Recognition of a YdhG-like domain by a nanobody

A tyrosine stands out at one site on the YdhG-like domain-containing protein of a Flavobacteriales bacterium. It closes a loop where an alanine and a glycine leave the backbone open to hydrogen bonding. Here a nanobody at this site is mutated, and each mutant is compared with the parent sequence, the best design up to that point. All structures and changes in binding are predictions, not measurements.

Target sequence: MDNRAIIFQDLKSILSKYADQLAESGNNETTYHLHGTIPARVGKTDYAGIYFASAVIRTKFVALHFFPIYTHVAEFDAIDAIDANLRKCLKGKSCFHIKKDNKDLYKEIKNLLDLGLKVYRQEGWI

Starting nanobody: QVQLQESGGGLVQAGGSLRLSCAASGSIFDEALVGWYRQAPGKQREFVAISFPDRTNYAGSVKGRFTISRDNAKNTVYLQMNSLEPEDTAVYYCNVQFMPDNYWGQGTQVTVSA

In silico complex, binder last:
């Protein structure tokens, strides 16, 4: 099992603890997705199950996608909304490139997921 | 890339039934969210039904009358519409969601006459 497979299983283990409040999809050896369970509209775009977070094995890293950054820009631009180590992994708008099985980094991911769940609940999307 | 082909629309009298089908191309169907929206003239597009891999959800206005189902072997989602009312008249759109993509069909017209 290469390093990416270890990281993926760790991220899937973290994400799966939210499955009692969210819906799973894309659940296989290389992908794992979580969605809201109540229809959402973001701008003009409809989501019957709005994306929340996912882990996907890529060529050089495991991608952690976190859709709340996209839907709640102001909340996640705040200086302390995303912890420092995790922020260094952020590439583009909402994708974190996870290259290490690091327990401090995993704790920061859990904090981010908790915040994401809070804002989605406030929207009524879960 | 996913391509969606809807069928089964048409004209039906109130109280009647129709079954919509949507065939999807691609290998991701089993793990995708698949469902239906509709849009009546002059109205905003609205949610009808969704099939998650492990559960379903319905708009309140159709619950008990409409049933979503999927056939993963055929990459096809169905909408069985019973007890149709004139208010169900709309273009019905097939929707497939697989992170990060959100695919839509071209729509099929359902017209329910009084």
């Amino acid at each position: 099992m290469d390093n990416r497979a270890i990281i993926f299983q760790d991220l899937k283990s973290i994400l799966s603890k939210y499955a009692d409040q969210l819906a799973e999809s894309g659940n296989n050896e290389t992908t794992y997705h979580l969605h809201g369970t109540i229809p959402a509209r973001v701008g003009k775009t409809d989501y019957a199950g709005i994306y929340f977070a996912s882990a996907v094995i890529r060529t050089k890293f495991v991608a952690l996608h976190f859709f709340p950054i996209y839907t709640h820009v102001a909340e996640f631009d705040a200086i302390d909304a995303i912890d420092a180590n995790l922020r260094k992994c952020l590439k583009g708008k909402s994708c974190f490139h996870i290259k290490k099985d690091n327990k401090d980094l995993y704790k920061e991911i859990k904090n981010l997921l908790d915040l994401g769940l809070k804002v989605y609940r406030q929207e009524g999307w879960i | 890339q996913v391509q969606l082909q809807e069928s089964g629309g048409g004209l039906v009298q109130a109280g009647g039934s129709l079954r919509l089908s949507c065939a999807a191309s691609g290998s991701i169907f089993d793990e995708a969210l698949v469902g239906w929206y509709r849009q009546a003239p002059g109205k905003q597009r609205e949610f009808v039904a969704i099939s998650f891999p492990d559960r379903t959800n319905y708009a309140g206005s159709v619950k008990g009358r409409f049933t979503i189902s999927r056939d993963n072997a055929k990459n096809t989602v169905y909408l069985q519409m019973n007890s149709l009312e004139p208010e169900d008249t709309a273009v019905y759109y097939c929707n497939v969601q697989f992170m990060p993509d959100n695919y839509w069909g071209q729509g099929t017209q359902v017209t329910v006459s009084a």

Residues are numbered sequentially along each chain, without an antibody numbering scheme.

The first mutant pairs F52L with P53A in CDR2, where F52 rests on target A23 and G49, and P53 on target S25. Predicted binding is far weaker than for the parent sequence. No reliable pose emerges. Lost aromatic surface or a slacker loop could be responsible.

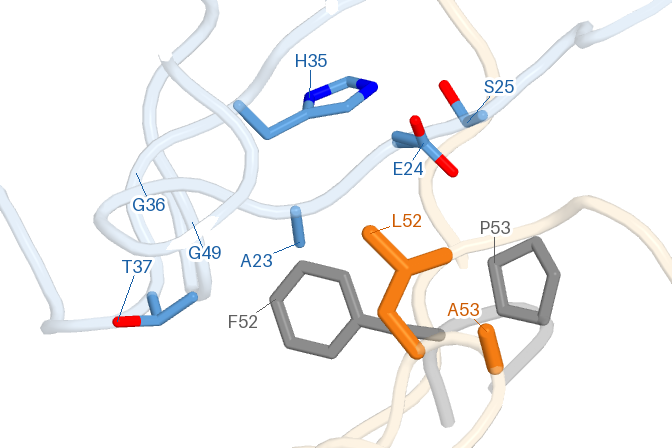
F52L and P53A near target A23, S25 and G49, with old side chains gray, new ones orange and target residues blue. Only one of the repeated predictions is pictured each time, with dashes for its possible hydrogen bonds; the description keeps to bonds found in a majority of the models.

D101W alters a CDR3 residue whose backbone hydrogen-bonds to target Y51. With it, the modelled hold on the target stays about the same. Tryptophan keeps the bond, which suggests that the side chain matters little here. The parent sequence is retained.

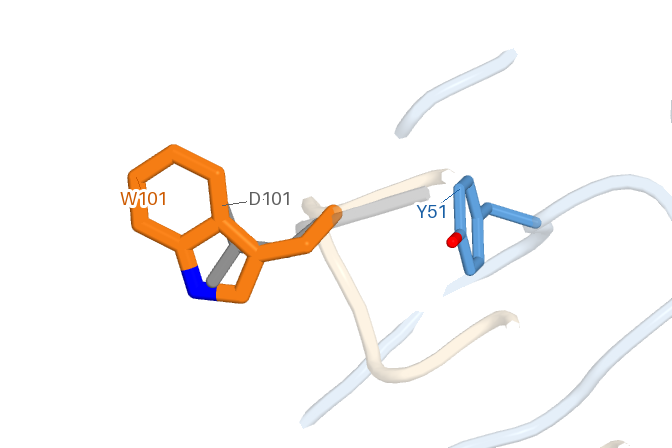
D101W beside target Y51.

Q97E charges a CDR3 glutamine that lies against target Y47 and Y51 and hydrogen-bonds to the backbone of A48 and G49. The model expects greatly diminished binding and cannot place the nanobody with confidence. Glutamate has nearly the same shape but cannot donate hydrogen bonds, so it probably suits this stretch of backbone poorly.

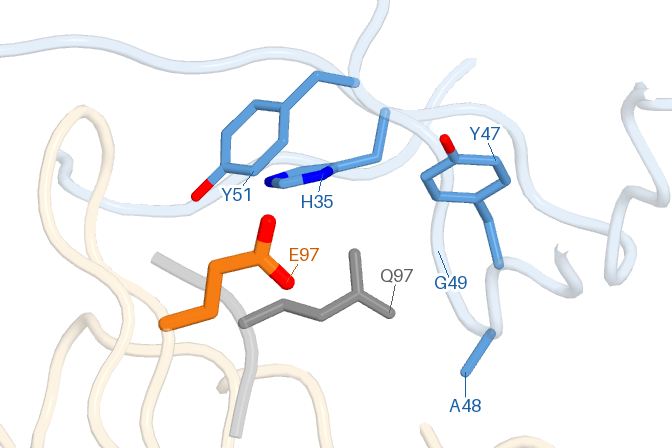
Q97E among target Y47, A48, G49 and Y51.

F52Q and R55M are examined together in CDR2. F52 meets target A23 and G49, while R55 only grazes target L22 and T37. Predicted binding falls sharply, and the pose is uncertain. Glutamine may be a poor substitute for a flat nonpolar ring, though the two mutations cannot be separated.

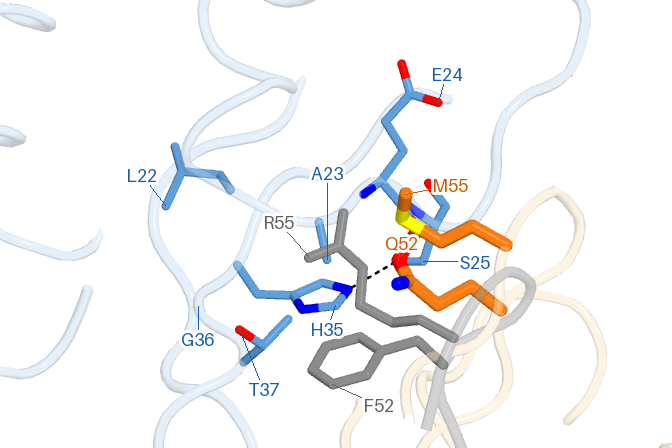
F52Q and R55M near target L22, A23 and T37.

F98Y adds a hydroxyl to a CDR3 residue whose backbone hydrogen-bonds to target Y51. Computed binding is stronger than for the parent sequence. The bond persists, binder E31 gains a hydrogen bond to target N28, and binder M99 reaches target F67. The hydroxyl has no evident partner, so the benefit may be indirect. F98Y is carried forward.

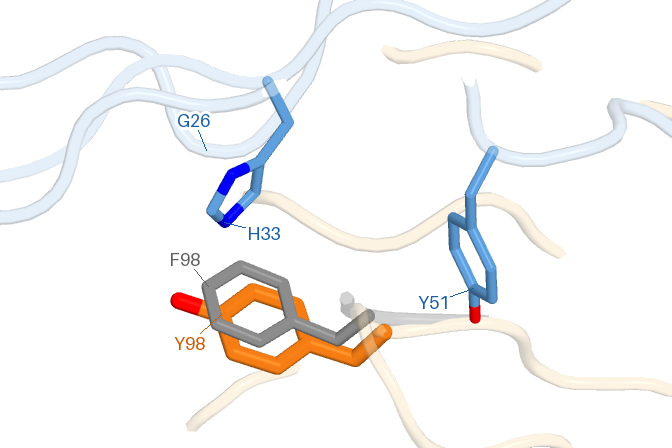
F98Y near target G26, H33 and Y51.

P53I replaces the CDR2 proline that lies against target S25. With isoleucine present, the predicted hold loosens greatly, and no dependable pose remains. Both mutants lacking this proline fare badly, perhaps because its ring sets the turn of the loop.

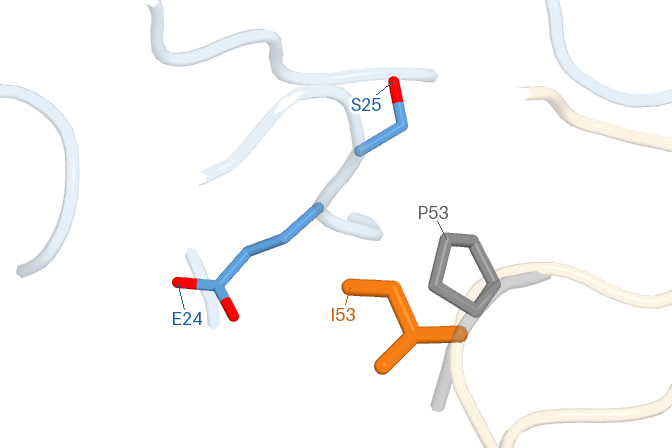
P53I, laid onto the parent's pose, near target E24 and S25.

F52Y adds a hydroxyl to the CDR2 ring now nestled against target A23, H35 and G49. Given this mutation, the model expects much poorer binding and finds no convincing arrangement. The hydroxyl may lack room or a partner. Together with the leucine and glutamine mutants, this suggests a niche fitted to phenylalanine.

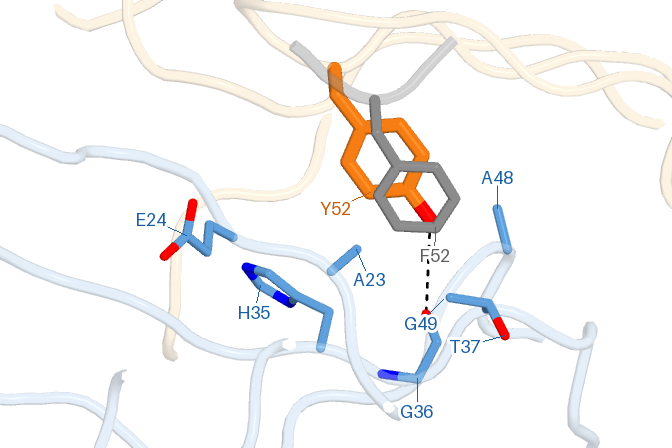
F52Y near target A23, H35 and G49.

I50Y enlarges a CDR2 side chain that touches target A48. Predicted binding is diminished by it. Tyrosine still meets A48, and binder R55 gains a hydrogen bond to the backbone of target L22. However, binder L33 leaves target G49 and binder Y98 loses its bond to target Y51, as though the ring shifts the fit.

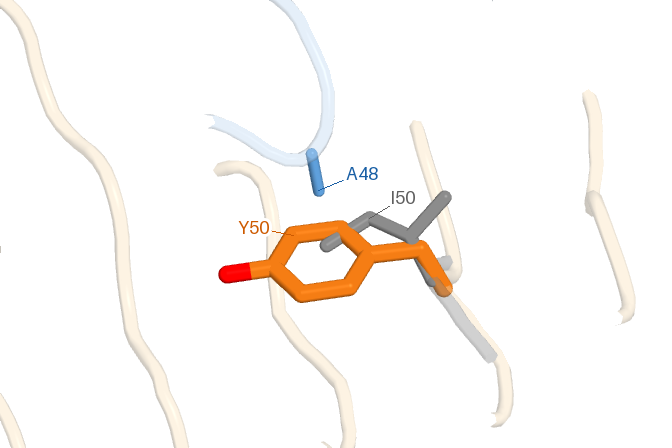
I50Y beside target A48.

P100V and N102W come together in CDR3. P100 brushes target Y51, and N102 hydrogen-bonds to the backbone of target D46. Modelled binding is far below that of the parent sequence. Valine meets target Y51 and F67, tryptophan meets target T45 and Y47, and binder Y98 bonds to target H33. Yet the D46 bond disappears, as do backbone bonds from binder Y98 and M99 to Y51 and the contact of M99 with F67. The new packing apparently cannot repay these losses.

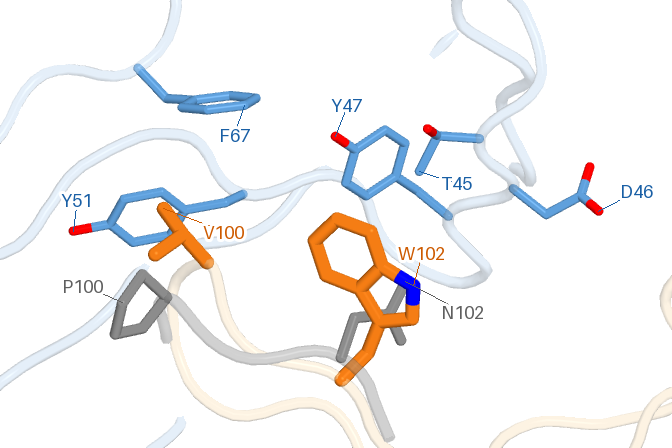
P100V and N102W near target T45, D46, Y47, Y51 and F67.

E31T in CDR1 is paired with N102Q in CDR3. E31 lies against target G26, bonds to it backbone to backbone, and hydrogen-bonds to target N28, while N102 bonds to the backbone of target D46. With both mutations, the predicted hold tightens. Threonine keeps the G26 contacts without the N28 bond, and glutamine keeps the D46 bond. Binder Q97 and M99 lose touch with target Y47 and H65, respectively. These contacts do not explain the gain, and neither mutation can be credited alone. Both join the parent sequence.

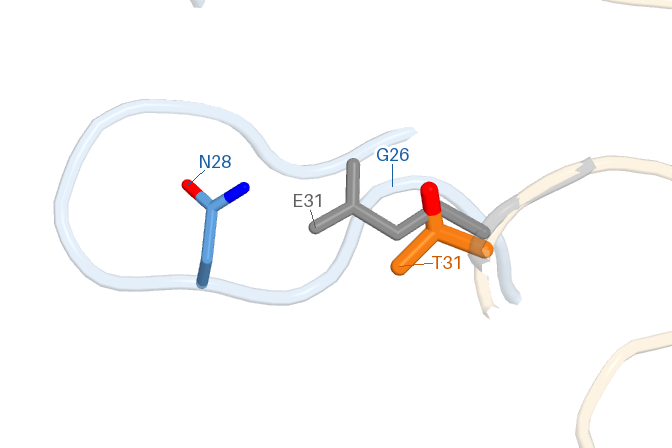
E31T near target G26 and N28.

L33H puts a polar ring in place of the CDR1 leucine that sits against target H35 and G49. The model expects greatly reduced binding and settles on no trustworthy pose. A rigid ring may fit badly where the branched leucine lies.

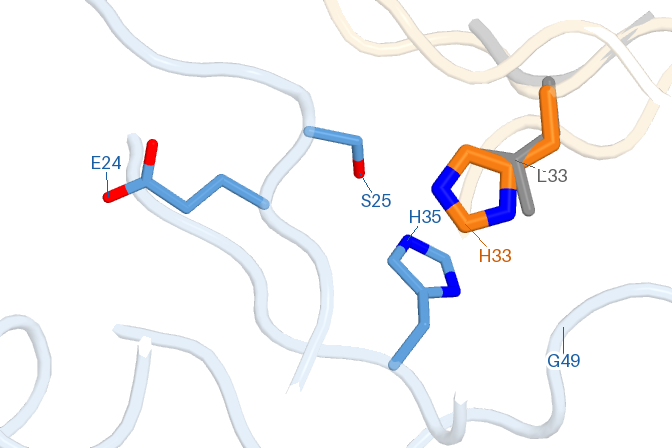
L33H, laid onto the parent's pose, near target H35 and G49.

R55P is examined at a CDR2 arginine that now leans on target A23. Predicted binding drops steeply, with the pose left in doubt. Proline lacks arginine's reach and restricts the backbone, and either could disturb the loop.

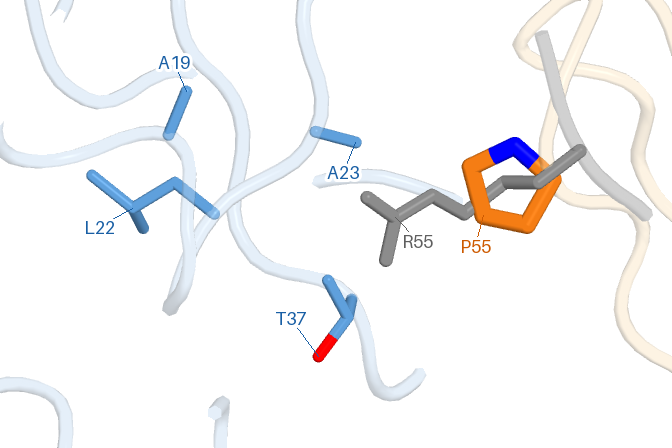
R55P near target L22, A23 and T37.

L33F offers a larger nonpolar side chain where the CDR1 leucine meets target H35 and G49. Computed binding is much weaker than for the parent sequence. The ring touches target A23, S25 and H35, and binder F52 reaches target T37, but binder T31 loses its backbone bond to target G26. Since histidine also fares badly, shape probably matters here more than polarity.

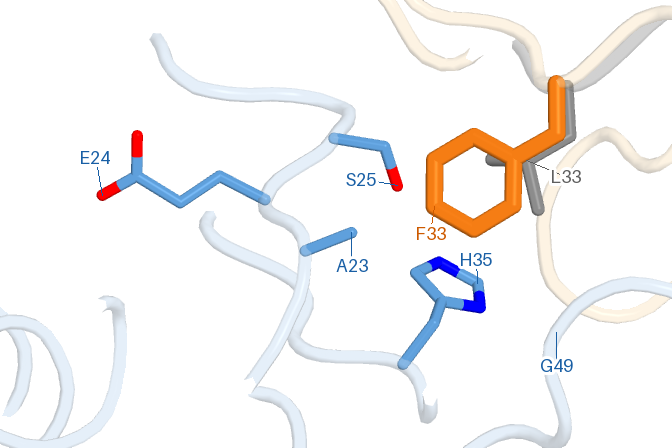
L33F among target A23, S25, H35 and G49.

N57I replaces a CDR2 asparagine that hydrogen-bonds to the backbone of target T37. With isoleucine present, the modelled hold loosens considerably. The new side chain touches target P39 but cannot form the bond. Binder L33 shifts from target G49 to A48, binder Y37 and F47 lose their packing against A48, and binder R45 approaches the like-charged target R41. The asparagine may help keep the surfaces aligned.

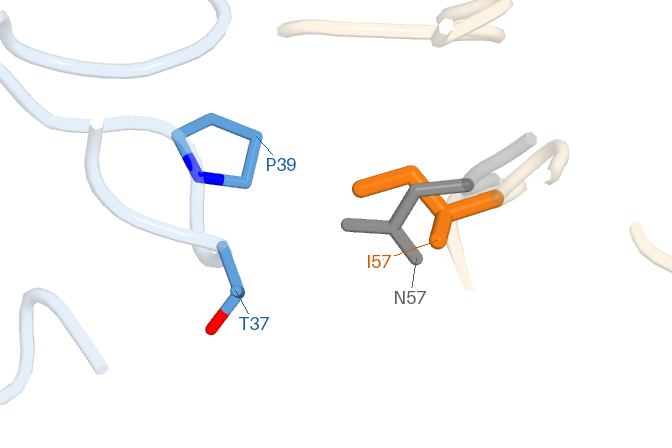
N57I near target T37 and P39.

M99G removes a CDR3 side chain that rests on target H33, Y51 and F67. Given this mutation, the model expects improved binding. The glycine backbone hydrogen-bonds to target S25 and H35, binder Y98 settles against target G26 and H33, and binder F52 meets target T37. Binder L33 and F52 leave target G49, and binder P53 leaves S25. Shedding bulk probably lets the loop approach closely enough for the new bonds. M99G is carried forward.

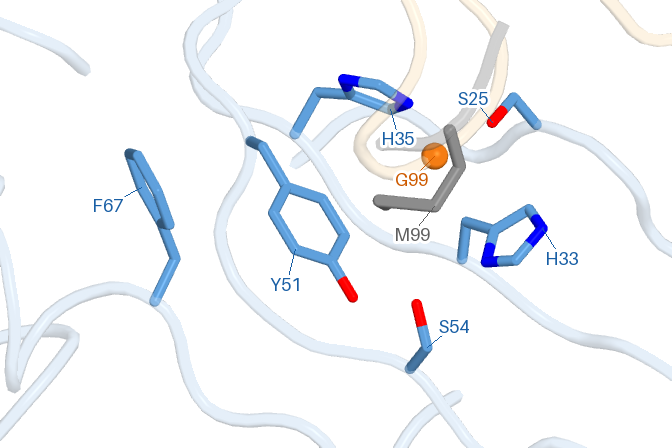
M99G among target S25, H33, H35, Y51 and F67.

P100I is examined at the CDR3 proline, which now lies against target Y51. Predicted binding is diminished by it, although isoleucine touches both Y51 and target F67. As with valine earlier, extra packing brings no net gain, possibly because proline holds the loop in shape.

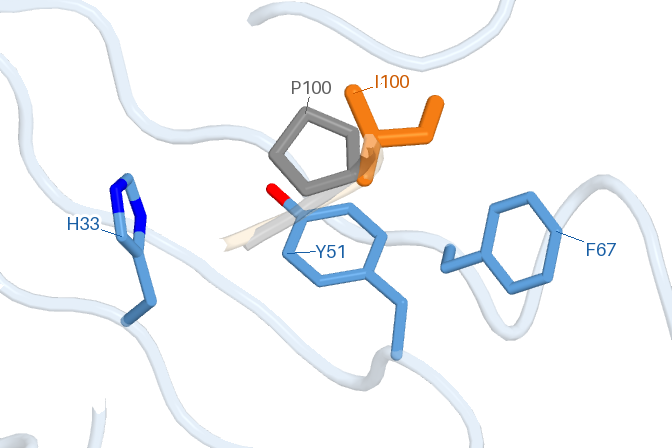
P100I near target H33, Y51 and F67.

The best design carries E31T, F98Y, M99G and N102Q. It is predicted to bind far better than the starting nanobody, with a confidently modelled interface.

Final nanobody: QVQLQESGGGLVQAGGSLRLSCAASGSIFDTALVGWYRQAPGKQREFVAISFPDRTNYAGSVKGRFTISRDNAKNTVYLQMNSLEPEDTAVYYCNVQYGPDQYWGQGTQVTVSA

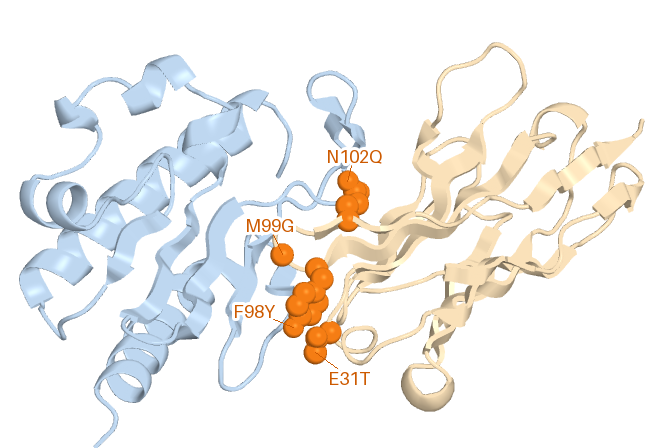
The final complex, with the target pale blue, the nanobody pale orange and the mutated side chains as orange spheres.

The predictions favor a binder that hydrogen-bonds to this target's exposed backbone. Neutral amides suit that role, with binder Q97 facing target A48 and G49, and binder Q102 facing target D46. Binder T31 pairs its backbone with target G26. In CDR3, glycine at 99 brings the main chain to target S25 and H35, with Y98 against target G26 and H33, and P100 against target Y51. Binder L33, I50 and F52 supply nonpolar packing near target H35, A48 and A23, respectively. The framework, left unmutated, adds binder Y37 and F47 around target A48 and a salt bridge from binder R45 to target D46.

The same predictions argue against a negative charge at binder position 97, rings at 33 or 50, a hydrophobic replacement for N57, proline at 55, and changes to F52, P53 or P100. Position 101 appears tolerant. Elsewhere, added bulk tends to be disfavored when it comes at the cost of backbone hydrogen bonds.